An isoleucine on a strand of the target, the small subunit of nitrite reductase (NAD(P)H), lay at the centre of this site, with side chains from two helices of a 68-residue minibinder gathered around it. All structures and changes in binding described here were predicted, and none was measured.

Target sequence: MSQQWKAICKVTDIPVLGSRVVHRANQPNVAIFRNSEDKVFALLDRCPHKGGPLSQGIVFGERVACPLHNWNIQLDSGSAVAPDEGCTQKFSVKLEDGQVYLDAAELNVIMLSEAAAA

Starting binder: SAEKIMKEFLILLERIKKMSLKKKKKYFKILVNAFKERIKEFKEDGRELRLEVNKEIKEFKKKQLGYQ

Here is the predicted structure of the unmutated complex.
Amino acid sequence: MSQQWKAICKVTDIPVLGSRVVHRANQPNVAIFRNSEDKVFALLDRCPHKGGPLSQGIVFGERVACPLHNWNIQLDSGSAVAPDEGCTQKFSVKLEDGQVYLDAAELNVIMLSEAAAA
Amino acid sequence: SAEKIMKEFLILLERIKKMSLKKKKKYFKILVNAFKERIKEFKEDGRELRLEVNKEIKEFKKKQLGYQ
């Protein structure tokens, strides 16, 4: 049994077309996004370009525009929209009865894995 | 749909109106760019959507950014 879900918040706790930040001890923050259809996505709160805080960006459809240099990041994959390149970490999300869960094992990923990701 | 795209645009525009002037200018530029791309990718007739978005952009520039 490799998957353990951690309750984070209710969907309604996330601003529509906005985000909520999950803080982790000694690890980068996780941004949880909500679009206008109440779909929920979770990405590392770090733009693949120069580390801009995606949680402070503009959410539209299934993308977020980073506030630093206006890169568009796909919420369902963490990948930059062409012609930009790169990706940030995507976190698994489960919704159940209006409750948002994240995968506990993903939240505890070691920093070495982050450095090797592309 | 066009109605969903326009609704999202208006929600975000109203949120930007509440920001400081410096942030208002920055985020408005990001919003306009994002929705130009979204309308270009819209697979249905986007003519009316484009007109409505452009009208709101013009009003925002005038009333919120001090343009003529």
């Amino acid at each position: 049994m490799s998957q353990q879900w951690k309750a984070i918040c209710k969907v309604t706790d996330i601003p529509v077309l906005g985000s909520r930040v999950v803080h982790r001890a000694n690890q980068p923050n996780v941004a949880i996004f909500r679009n206008s259809e109440d779909k929920v996505f979770a990405l590392l709160d770090r733009c693949p370009h120069k580390g801009g805080p995606l949680s402070q960006g503009i959410v539209f459809g299934e993308r977020v525009a980073c506030p630093l240099h206006n890169w568009n990041i796909q919420l369902d994959s963490g990948s930059a929209v062409a012609p930009d390149e790169g990706c940030t970490q995507k976190f698994s999300v489960k919704l159940e009865d209006g409750q948002v869960y994240l995968d506990a094992a993903e939240l505890n990923v070691i920093m070495l894995s982050e450095a090797a990701a592309a | 749909s066009a109605e969903k795209i326009m609704k999202e645009f208006l929600i975000l525009l109203e949120r930007i109106k509440k920001m400081s002037l410096k942030k208002k200018k920055k985020y408005f530029k990001i919003l306009v760019n994002a929705f130009k791309e979204r309308i270009k990718e819209f697979k249905e007739d986007g003519r009316e959507l484009r007109l409505e978005v452009n009208k709101e952009i013009k009003e925002f520039k005038k009333k919120q950014l001090g343009y003529q």

That isoleucine, Ile58, formed a hydrophobic patch with the target's Leu17, Phe60 and Pro67. The binder's first helix ran past Leu17, and its second crossed Pro67, Ile58 and Phe60. At the edges, binder Lys4 and Glu41 formed salt bridges with target Glu37 and Arg63, respectively.

Taken on its own, leucine 12 to histidine, in the first helix, appeared to favor predicted binding. Leucine had rested against the target's Leu17 and Ile58. Histidine kept both contacts and added a hydrogen bond to the backbone of Val59, probably helping by satisfying a polar group beside the patch. This became the best design so far.

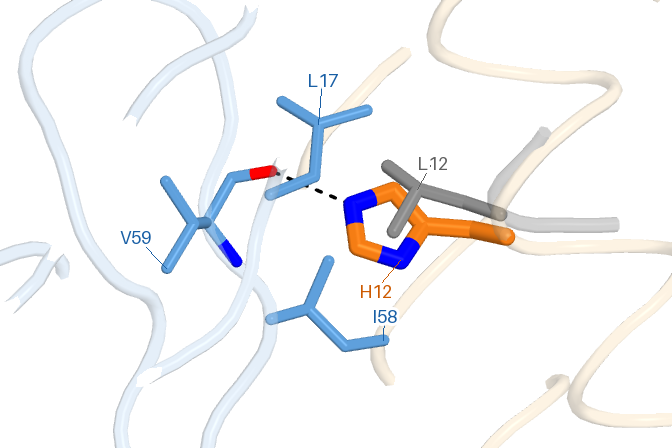
Leucine 12 to histidine near target Leu17, Ile58 and Val59, with the old side chain gray, the new one orange and target residues blue. Only one of the repeated predictions is pictured each time, with dashes for its possible hydrogen bonds; the text follows the consensus of the predictions, so the two can differ.

A variant combining glutamate 8 to tyrosine with isoleucine 30 to valine was set against that design, and its predicted binding was far inferior. Glu8, in the first helix, had touched the target's Leu17 and hydrogen-bonded to Ser36 and the Gly61 backbone. Ile30, in the second, had met Ile58, Pro67 and Asn70. The variant could not be placed reliably, and neither mutation could be singled out.

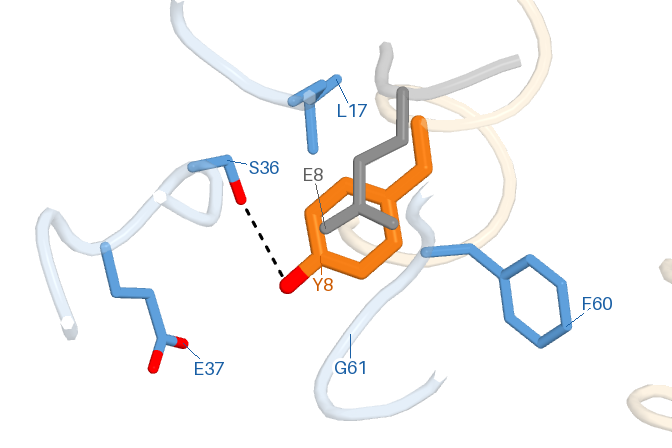
Glutamate 8 to tyrosine near target Leu17, Ser36 and Gly61.

Following glutamate 8 to lysine alone, the modelled complex showed severely impaired binding. No dependable binding geometry emerged. Lysine reverses the charge and cannot accept hydrogen bonds, which suggested that the target's Ser36 and Gly61 needed an acceptor here.

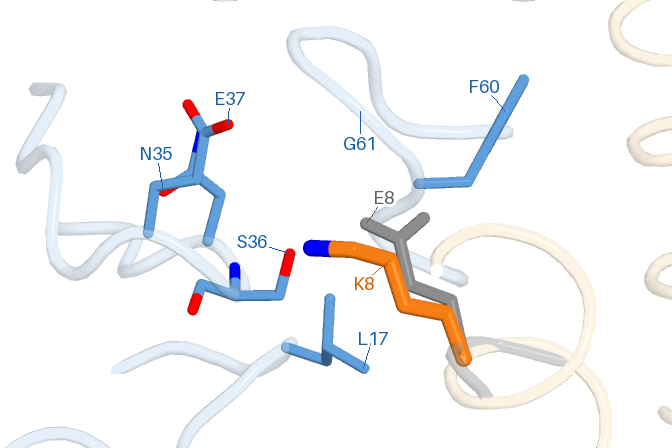
Glutamate 8 to lysine, overlaid on the earlier design's pose, near target Ser36 and Gly61.

By itself, phenylalanine 42 to lysine appeared neutral for predicted binding. Neither side chain at this binder loop position made lasting contact with the target, and the mutation was not kept.

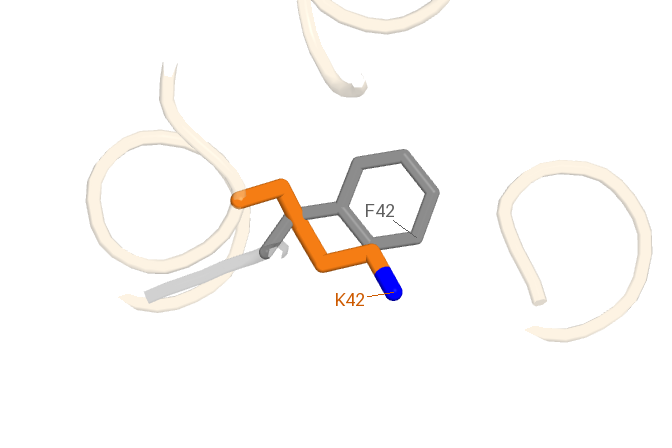
Phenylalanine 42 to lysine, with no target residue close enough to draw.

The arginine 15 to histidine variant was computed to bind less well than the best design so far. From the first helix, arginine had hydrogen-bonded to the backbone of target Val16 and Leu17. Histidine made no steady contact, probably because it was too short.

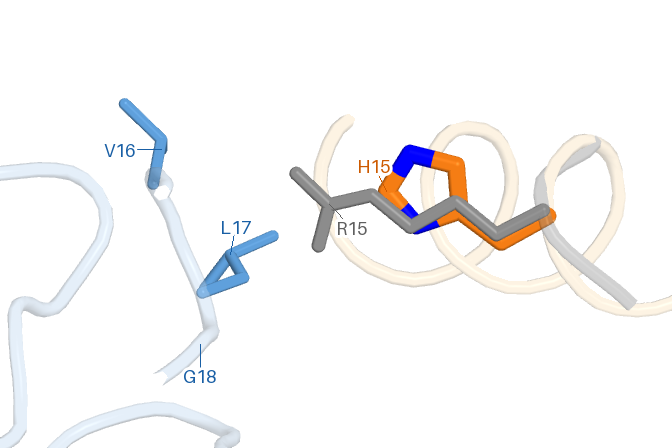
Arginine 15 to histidine near target Val16, Leu17 and Gly18.

After arginine 15 to tyrosine with isoleucine 30 to leucine, predicted binding was greatly impaired. Tyrosine kept the bond to the target's Val16 but lost the one to Leu17. Leucine met the same target residues as isoleucine had, yet the nearby binder Tyr27 lost contact with Ile58, hinting that the different branching disturbed the fit.

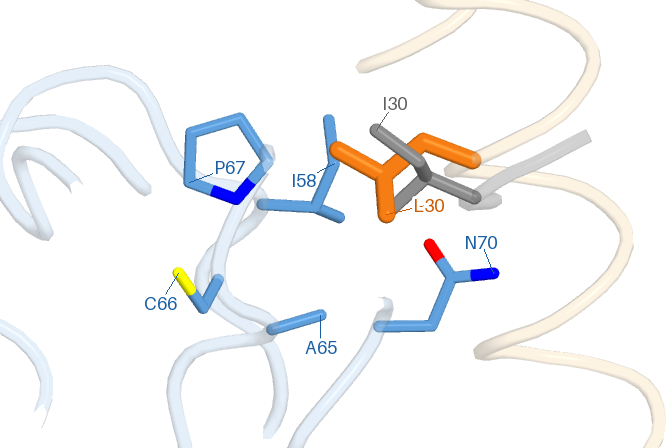
Isoleucine 30 to leucine near target Ile58, Pro67 and Asn70.

Taken together, arginine 15 to glutamine and glutamate 59 to lysine appeared to disfavor binding in the model. Glutamine only grazed the target's Val16, and both backbone bonds were gone. Binder position 59, in the third helix, stayed clear of the target, making the loss of arginine the likelier cause.

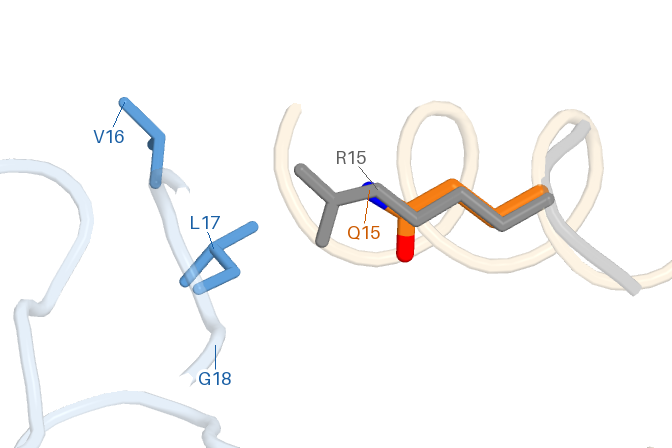
Arginine 15 to glutamine near target Val16, Leu17 and Gly18.

The variant with glutamate 8 to glutamine and tyrosine 27 to tryptophan was far inferior in predicted binding. Tyr27, in the second helix, had hydrogen-bonded to the target's Gln56 backbone and lain against Ile58 and Pro67. Tryptophan is bulkier and lacks the hydroxyl, while glutamine removes the charge at position 8. With the variant's placement uncertain, either could have been responsible.

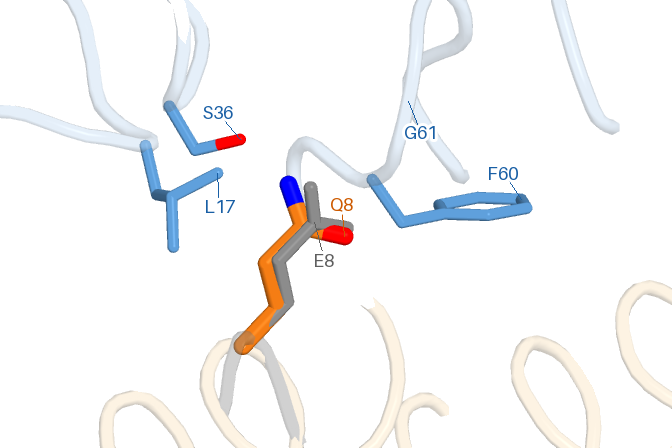
Glutamine replacing glutamate 8, overlaid on the earlier design's pose, near target Ser36 and Gly61.

Following histidine 12 to methionine and leucine 31 to tyrosine, computed binding fell sharply. Both original residues had touched the target's Ile58, Leu31 doing so from the second helix. Methionine cannot reproduce histidine's bond to Val59, and tyrosine may have crowded the patch, but there was no trustworthy arrangement in which to check either idea.

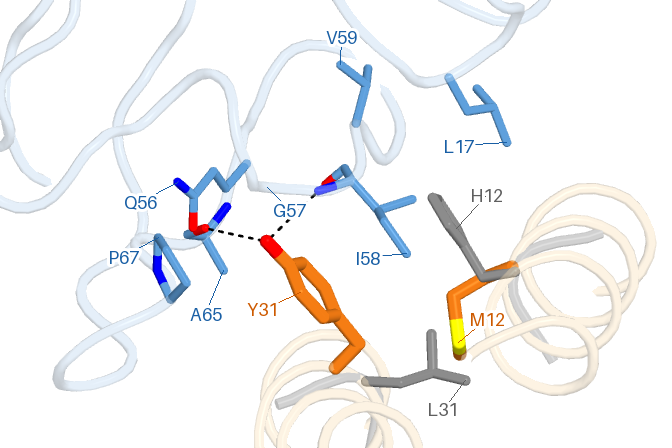
Histidine 12 to methionine and leucine 31 to tyrosine around target Leu17, Ile58 and Val59.

As a pair, glutamate 8 to arginine and isoleucine 11 to valine appeared to disfavor predicted binding strongly. The model found no convincing way to seat the binder. Arginine repeated the charge reversal seen with lysine, though shortening Ile11, which had leaned on the target's Leu17, may also have contributed.

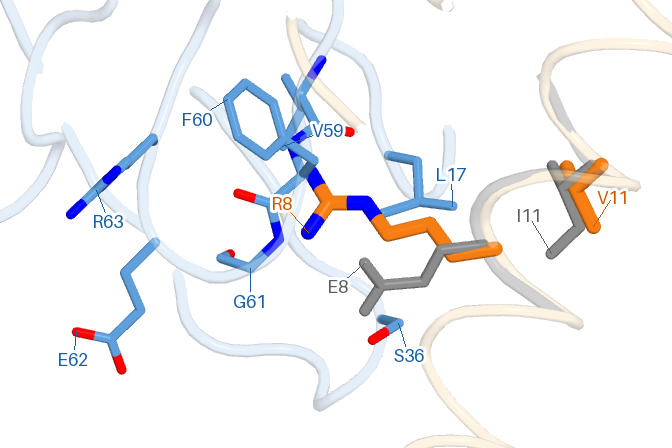
Glutamate 8 to arginine and isoleucine 11 to valine, overlaid on the earlier design's pose, near target Leu17, Ser36 and Gly61.

Set against the best design so far, lysine 26 to arginine with tyrosine 27 to histidine gave inferior predicted binding. Lysine had lain on the target's Pro67, whereas arginine hydrogen-bonded to the backbone of Pro67 and Leu68. The smaller histidine only brushed Gln56, Ile58 and Pro67. Binder His12 gained contact with Val59, but Leu31 lost Ile58. The new contacts apparently did not make up for a looser second helix.

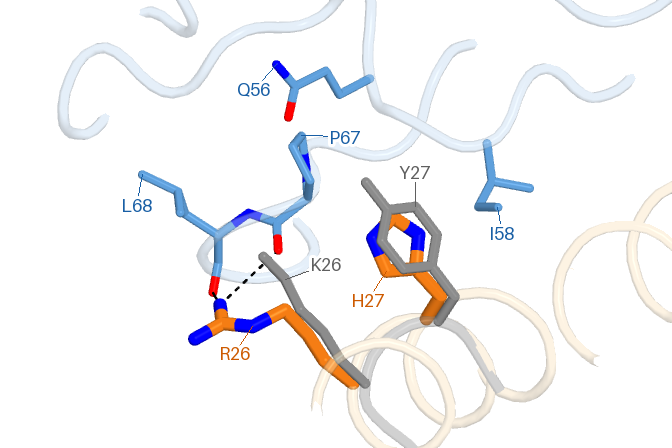
Lysine 26 to arginine and tyrosine 27 to histidine near target Gln56, Ile58, Pro67 and Leu68.

After phenylalanine 35 to methionine and glutamate 41 to proline, the modelled complex showed impaired binding. These second-helix mutations removed an aromatic contact with the target's Phe60 and the salt bridge to Arg63, and neither replacement engaged the target. Proline may also have strained the helix end. Their effects could not be separated.

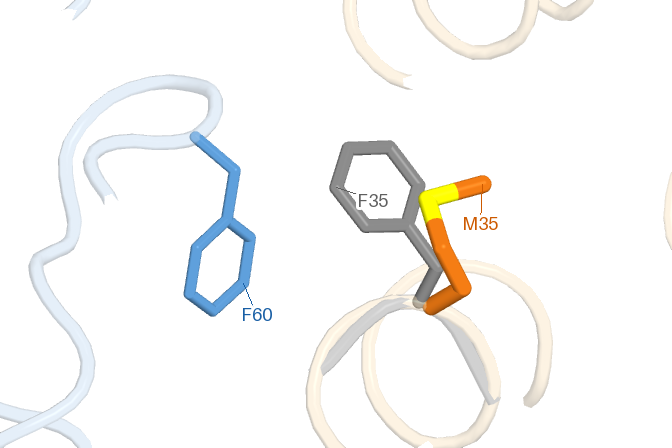
Phenylalanine 35 to methionine beside target Phe60.

On its own, leucine 31 to lysine appeared to weaken predicted binding greatly. Leucine's contact with the target's Ile58 gave way to a complex too uncertain to interpret. A charge was probably costly to bury against this hydrophobic patch.

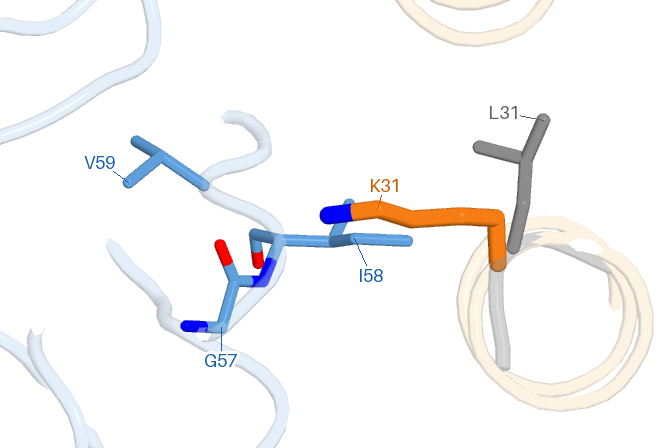
Leucine 31 to lysine, overlaid on the earlier design's pose, near target Gly57, Ile58 and Val59.

The lysine 26 to valine variant was about level with the best design so far in computed binding and was not kept. Valine scarcely reached the target's Pro67, suggesting that lysine's contact there contributed little.

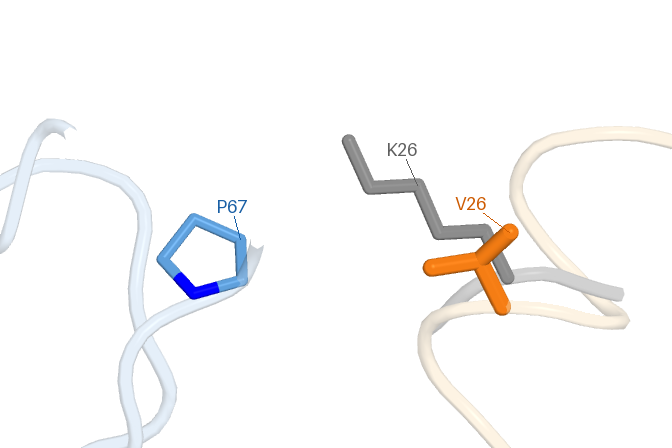
Lysine 26 to valine beside target Pro67.

Following arginine 15 to tyrosine alone, predicted binding was impaired. Tyrosine again bonded to the target's Val16 but not Leu17, so it apparently could not match arginine's reach and multiple donors. The loss was smaller than when Leu30 accompanied it, implying that the leucine had added a cost.

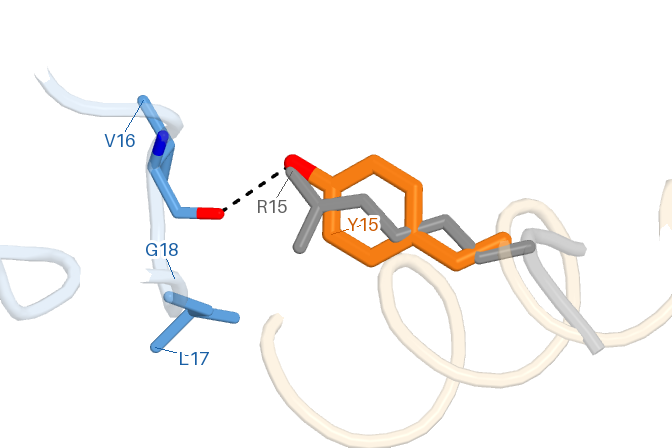
Arginine 15 to tyrosine near target Val16, Leu17 and Gly18.

Together, histidine 12 to asparagine and glutamate 48 to alanine appeared neutral for predicted binding, and they were not kept. Asparagine gave up the target's Leu17 but retained Ile58 and the Val59 backbone bond, consistent with that bond being the useful feature. Binder position 48, in the third helix, had no lasting target contact either way.

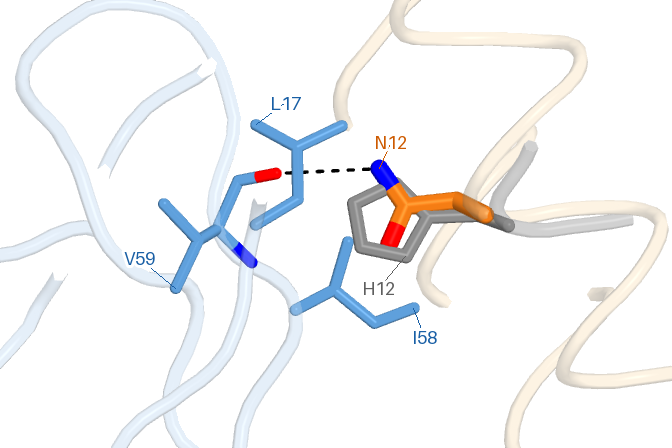
Histidine 12 to asparagine near target Leu17, Ile58 and Val59.

The variant with lysine 29 to arginine and arginine 38 to tyrosine, both in the second helix, was compared with the best design so far, and its predicted binding was superior. Position 29 lost a faint contact with the target's Asn70. Arg38 had lain against Phe60, and tyrosine kept that contact while also meeting Gly61 and hydrogen-bonding to its backbone. Tyrosine was the likelier source of the gain, although it was not tested alone. Both mutations were kept.

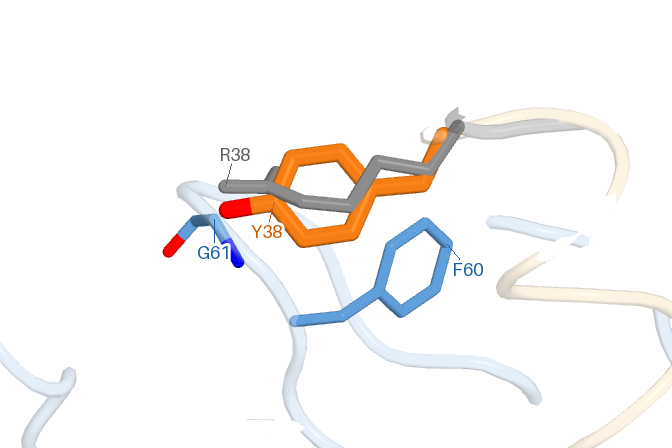
Arginine 38 to tyrosine beside target Phe60 and Gly61.

This was the best design overall, carrying His12, Arg29 and Tyr38. Its interface was modelled with confidence, and it was predicted to bind far better than the starting binder.

Final binder: SAEKIMKEFLIHLERIKKMSLKKKKKYFRILVNAFKEYIKEFKEDGRELRLEVNKEIKEFKKKQLGYQ

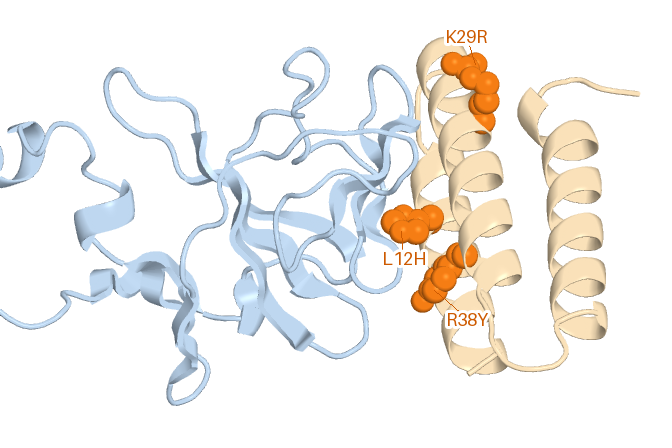
The final complex, with the target pale blue, the binder pale orange and side chains that differ from the start as orange spheres.

The predictions favored hydrophobic cover over the target's Leu17, Ile58 and Phe60, bordered by hydrogen bonds to its backbone. On the binder's first helix, that meant glutamate at 8 for Ser36 and Gly61, histidine or perhaps asparagine at 12 for Val59, and arginine at 15 for Val16 and Leu17. On the second, it meant leucine at 31 against Ile58 and probably tyrosine at 38 for Phe60 and Gly61. Ile11, Tyr27, Ile30, Phe35 and Glu41 seemed worth keeping, though they were changed only in pairs. Binder positions 26, 42 and 48 tolerated some change. The predictions argued against a positive charge at 8 or 31, against giving up either backbone bond at 15, and against loosening the fit around the target's Ile58.